Client: The target is a bacterial DUF4303 domain-containing protein, with this sequence: MMFDVEKLTDFAEAEIQRFATTHQDETFYAFCIDAQLLCLNSEEQLEKTLASHQHSPANGRNGEQAQDWRDNPARWAYQGFATFDQDNGFDDELYDDHLDMDEDQRKTSEYARAMDRVLELLAEREAFRFLKTSDDFRAIRVEHDY

The starting minibinder is: MDQEAVLKAAGLKVPPQNPPRVKLEFKHLKRRALREIRERKERGEEVDEEEVFEEYEEKFVEYVRKLQ

Consultant: The structures and binding effects discussed here are all model predictions, not experimental findings.

Client: What does the first trial, swapping R31P and R32Q in the binder, do?

Consultant: Predicted binding is reduced, and no reliable pose emerges. In the binder's second helix, Arg31 forms a salt bridge with the target's Asp96, while Arg32 pairs with its Asp100 and rests against its Leu99. Losing positive charge beside this acidic surface could hurt, as could a helix-breaking proline. The starting design remains the working design.

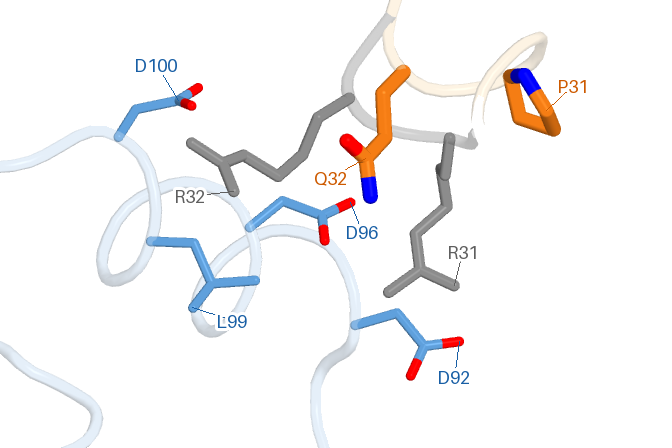
R31P and R32Q overlaid on the earlier pose near Asp92, Asp96, Leu99 and Asp100, with old side chains gray, new ones orange and target residues blue. Only one of the repeated predictions is pictured each time, with dashes for its possible hydrogen bonds; a bond that most other predictions lack is treated as absent in the text.

Client: What about L24V?

Consultant: Predicted binding is greatly improved. Like the leucine, Val24 sits against the target's Gln36 and Leu37. The binder's Lys27 now hydrogen-bonds to that glutamine and forms a salt bridge with the target's Asp92, while its Pro20 reaches the target's Gly80. A shorter hydrophobic side chain may let the helix settle closer. This becomes the working design.

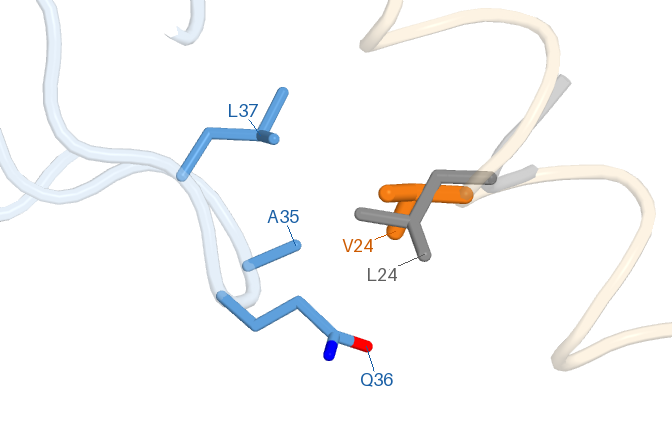
L24V beside the target's Ala35, Gln36 and Leu37.

Client: And V24A together with Q68Y?

Consultant: The pair greatly reduces predicted binding and leaves the pose uncertain. Alanine may be too small to fill Val24's place against the target's Gln36 and Leu37. The binder's terminal Gln68 has no stable contact to lose, but a bulky tyrosine there could also be responsible.

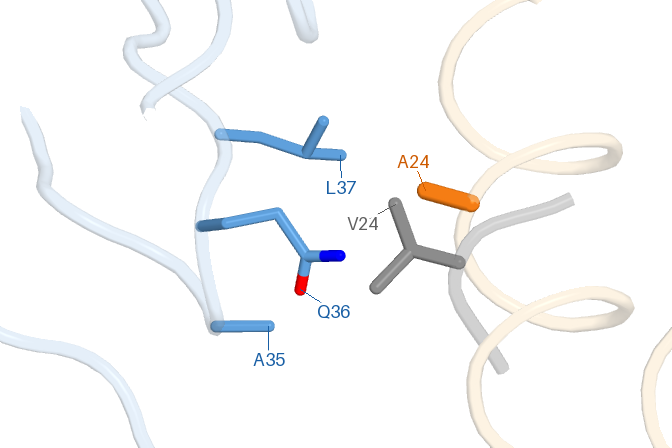
V24A beside the target's Ala35, Gln36 and Leu37.

Client: How does Q17N fare?

Consultant: Predicted binding is essentially unchanged. Neither amide side chain keeps a contact with the target, so shortening it probably matters little. The working design keeps Gln17.

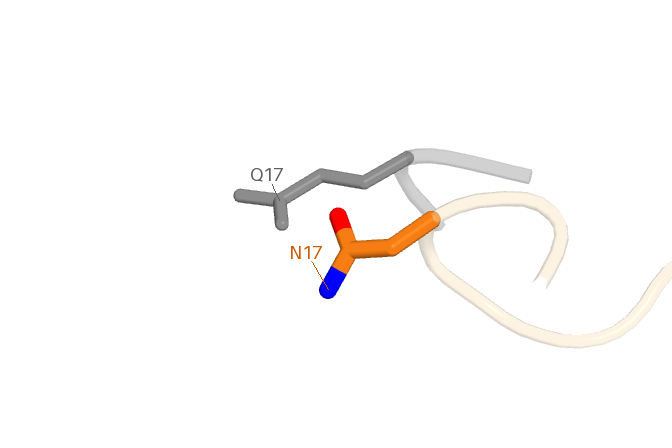
Q17N, with no target residue near enough to draw.

Client: What happens with E25S?

Consultant: Predicted binding is sharply reduced, with no dependable pose. The binder's Glu25 has no persistent target contact here, so the contacts don't explain the loss. The swap is dropped.

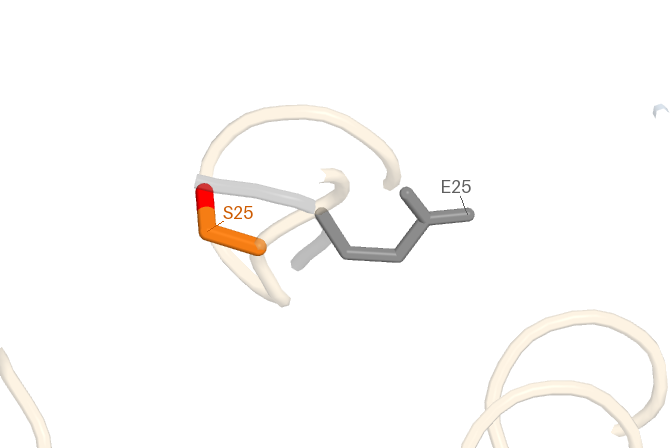
E25S overlaid on the earlier pose, with no target residue near enough to draw.

Client: And K27F?

Consultant: This also greatly reduces predicted binding, and the binder cannot be placed with confidence. Phenylalanine can supply neither Lys27's hydrogen bond to the target's Gln36 nor its salt bridge to Asp92, so an aromatic ring seems ill suited to this polar spot.

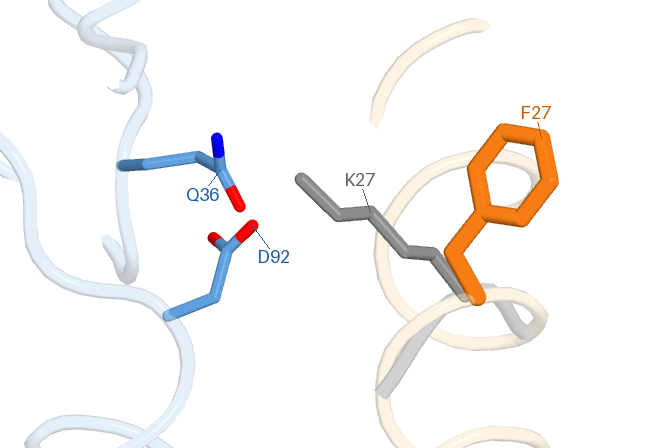
K27F overlaid on the earlier pose near the target's Gln36 and Asp92.

Client: What comes of P20E with R31A?

Consultant: Predicted binding is reduced, and the pose shifts. The binder's Pro20 nestles against the target's Leu37, Gln79 and Gly80, whereas Glu20 only grazes Leu37 and Thr83. Ala31 gives up the salt bridge to the target's Asp96 and lies against Leu99 instead. Both swaps make the binder more negative, plausibly a drawback against an acidic target, but their effects cannot be separated.

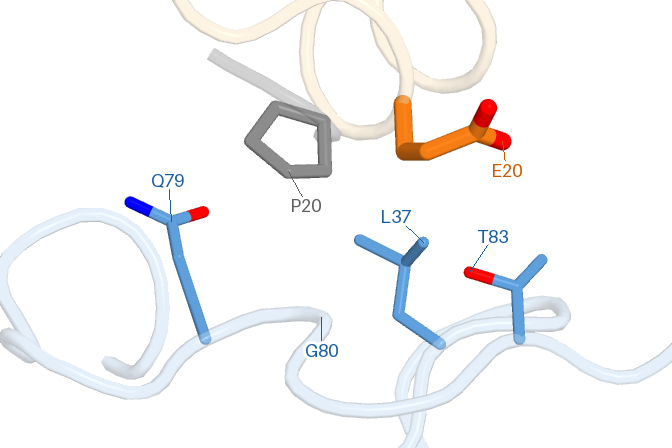
P20E near the target's Leu37, Gln79, Gly80 and Thr83.

Client: How about H28Q with R32K?

Consultant: There is a large reduction in predicted binding, and no trustworthy pose. The binder's His28 hydrogen-bonds to the target's Gln36 and Asp96 and leans on Asp92, Tyr95 and Leu99. Glutamine lacks its flat ring. Lysine keeps Arg32's charge, but may not match its reach to the target's Asp100 and Leu99 backbone. Either swap could be the cause.

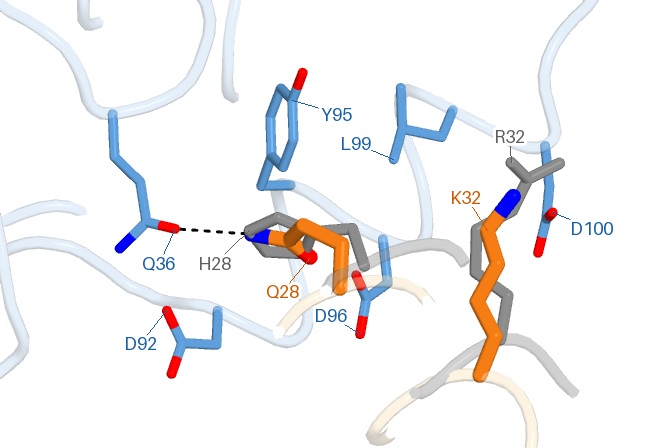
H28Q and R32K near the target's Gln36, Asp92, Tyr95, Asp96, Leu99 and Asp100.

Client: What does K66N do?

Consultant: It leaves predicted binding about the same. Lys66, in the binder's third helix, only brushes the target's Arg75 and Asp145, so little seems lost when asparagine makes no lasting contact. The binder's Glu25 gains a hydrogen bond to the target's Tyr146, without evident benefit. Lys66 stays.

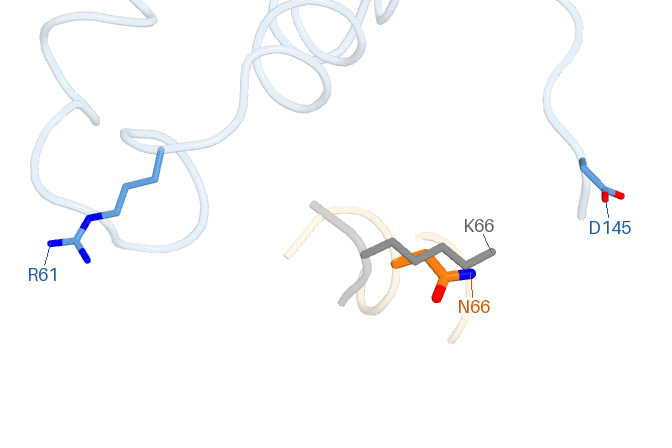
K66N near the target's Arg61 and Asp145.

Client: And P19A?

Consultant: Predicted binding is improved. The binder's Pro19 only skims the target's Gln79, and alanine makes no steady contact, but its neighbors rearrange. The binder's Asn18 now hydrogen-bonds to the target's Gln79 and Ala74 backbone, and Gln17's backbone also bonds to Gln79. Meanwhile, the binder's Pro20 leaves the target's Leu37, and Arg21 loses its backbone bond to Gln79. Removing a rigid proline may let the start of the helix fit this loop better. Ala19 joins Val24 in the working design.

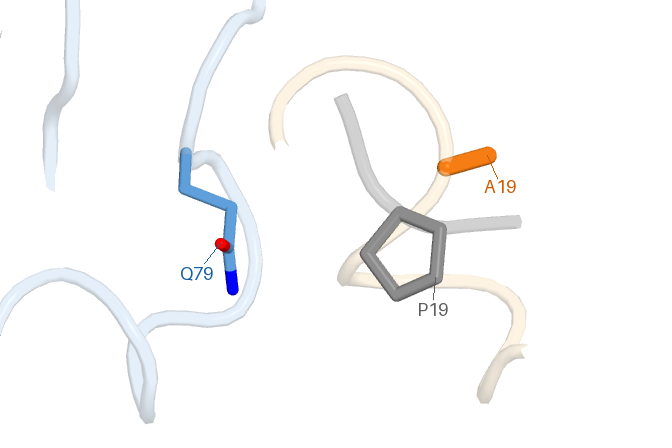
P19A beside the target's Gln79.

Client: What about R32Q by itself?

Consultant: Predicted binding is greatly reduced. The binder moves to another pose, where Gln32 has only glancing contact with the target's Asp145 and Tyr146. Arg32's salt bridge to Asp100 and packing against Leu99 are gone, suggesting that this arginine helps anchor the helix.

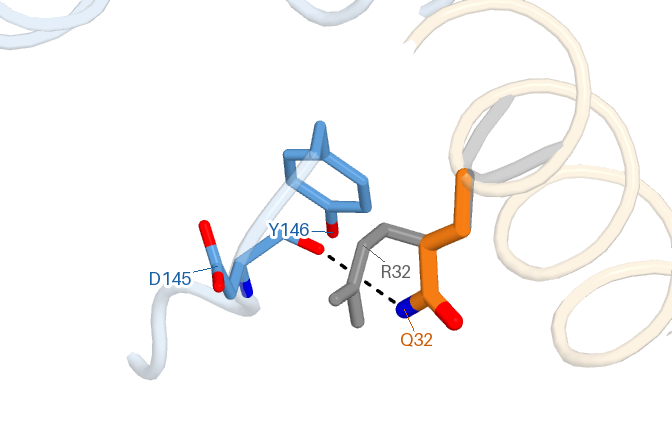
R32Q near the target's Asp145 and Tyr146, with the old binder overlaid on the new pose.

Client: How does N18H turn out?

Consultant: The swap strongly reduces predicted binding. His18 keeps the hydrogen bond to the target's Gln79 but loses the one to its Ala74 backbone, and the binder's Tyr63 slips off the target's His144. The ring may be too bulky beside this loop.

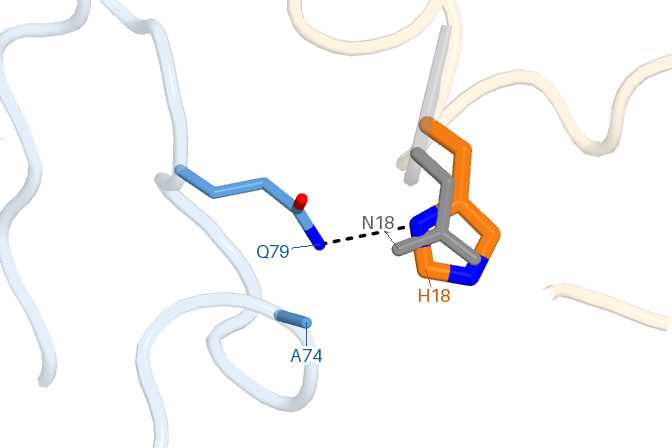
N18H beside the target's Ala74 and Gln79.

Client: What does Q17N do in the current working design?

Consultant: Again, predicted binding is practically unchanged. Either residue bonds to the target's Gln79 through its backbone, which likely makes the side chain secondary. The binder's Lys66 gains a backbone bond to the target's Arg75, while Tyr63 leaves the target's His144. Gln17 stays.

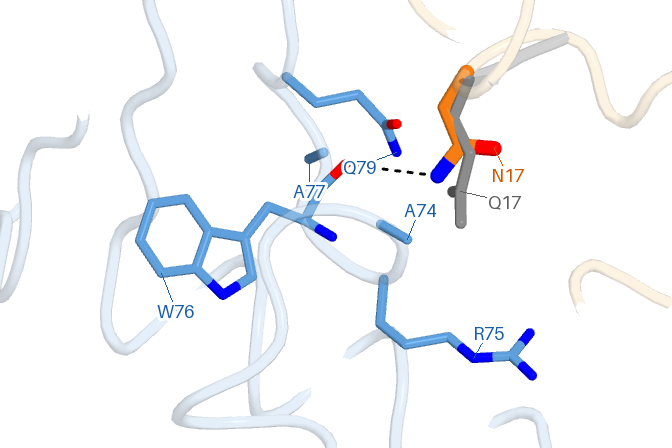
Q17N near the target's Ala74, Arg75, Trp76, Ala77 and Gln79.

Client: And N18S?

Consultant: Predicted binding shows no real change. Serine makes only faint contact with the target's Ala74 and Gln79, losing Asn18's hydrogen bonds. The binder's Gln17 and Tyr63 also lose contacts, though new backbone bonds from its Lys66 and Gln68 to the target's Arg75 may compensate. Lost bonds alone therefore seem a poor explanation for the histidine result, and size a likelier one. Asn18 is retained.

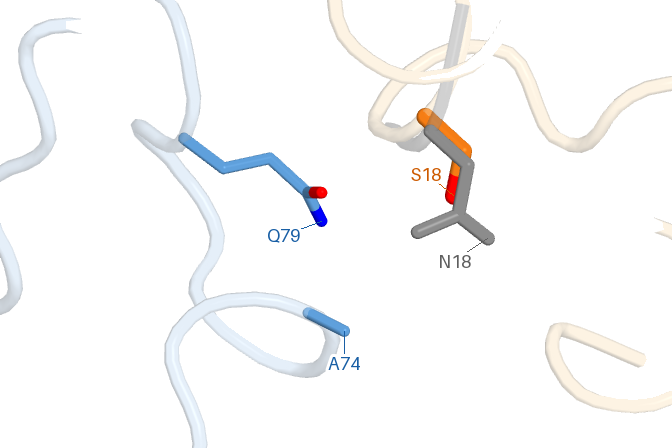
N18S beside the target's Ala74 and Gln79.

Client: What happens with K66L?

Consultant: Predicted binding is much reduced, and the pose changes. The binder's Lys66 now hydrogen-bonds to the backbone of the target's Tyr146, which a leucine side chain cannot do. Leu66 ends up just brushing the target's His53 and Arg75. Asparagine was tolerated in an earlier design, so polarity may matter more than charge.

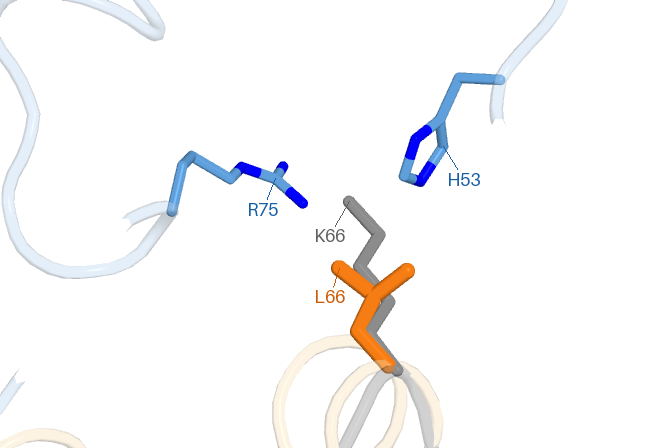
K66L near the target's His53 and Arg75, with the old binder overlaid on the new pose.

Client: And P20Q with E25S?

Consultant: Together they improve predicted binding. The binder's Gln20 trades proline's packing on the target's Gly80 for a hydrogen bond to Thr83. Ser25 keeps the hydrogen bond that Glu25 now makes to the target's His144, but gives up its packing on Tyr146. The binder's His28 gains packing and a hydrogen bond with that tyrosine, perhaps using the freed space, and also packs against the target's Gln36. E25S alone greatly reduced predicted binding earlier, so context seems to matter, and neither swap can take sole credit. Both enter the working design.

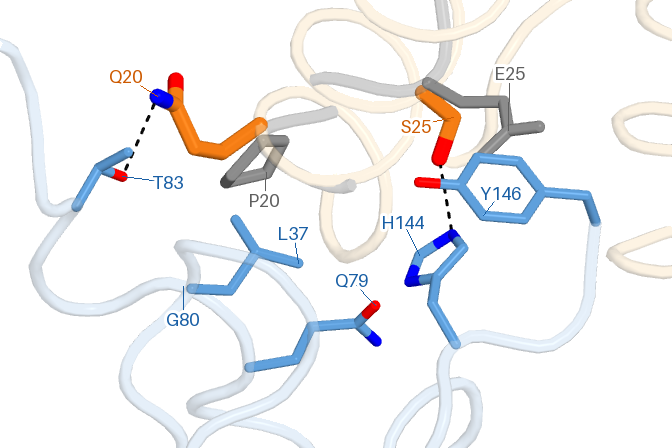
P20Q and E25S near the target's Leu37, Gln79, Gly80, Thr83, His144 and Tyr146.

Client: Which design is best overall?

Consultant: The one carrying P19A, P20Q, L24V and E25S, whose predicted binding is greatly improved over the start, with a confidently modelled interface: MDQEAVLKAAGLKVPPQNAQRVKVSFKHLKRRALREIRERKERGEEVDEEEVFEEYEEKFVEYVRKLQ

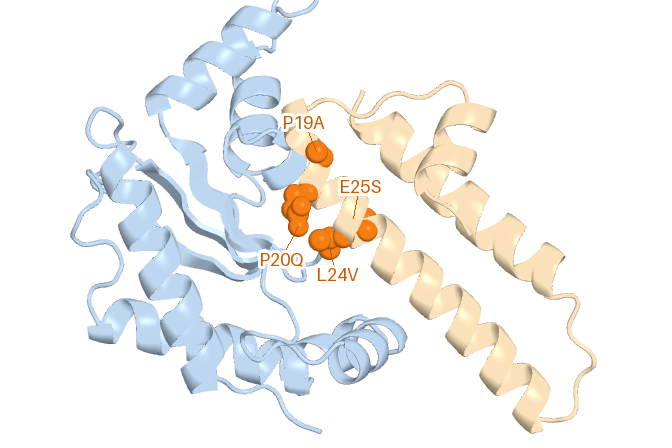
The final complex, with the target pale blue, the binder pale orange and side chains that differ from the start as orange spheres.

Client: So what does this target want from a binder?

Consultant: The predictions favor a helix presenting long, positive side chains to the target's acidic surface. The binder's Lys27 meets Asp92, and its Arg31, Arg32 and Arg35 engage Glu93, Asp96, Asp97 and Asp100. The binder's Arg21 also pairs with the target's Asp34, though neither it nor Arg35 is varied here.

In the middle, they favor a compact, hydrophobic valine at binder position 24 against the target's Gln36 and Leu37, and His28 among the target's Gln36, Tyr95 and Tyr146. Near the helix's start, they favor alanine over proline at 19, a small polar residue at 18, and glutamine at 20 accompanied by serine at 25. From the third helix, Tyr63 and a polar residue at 66 meet the target's C-terminal tail.

The predictions argue against leucine at 24 or 66, phenylalanine at 27, histidine at 18 and glutamine at 32. Removing Arg31, replacing His28 or shrinking Val24 also looks risky, though those swaps appear only in pairs.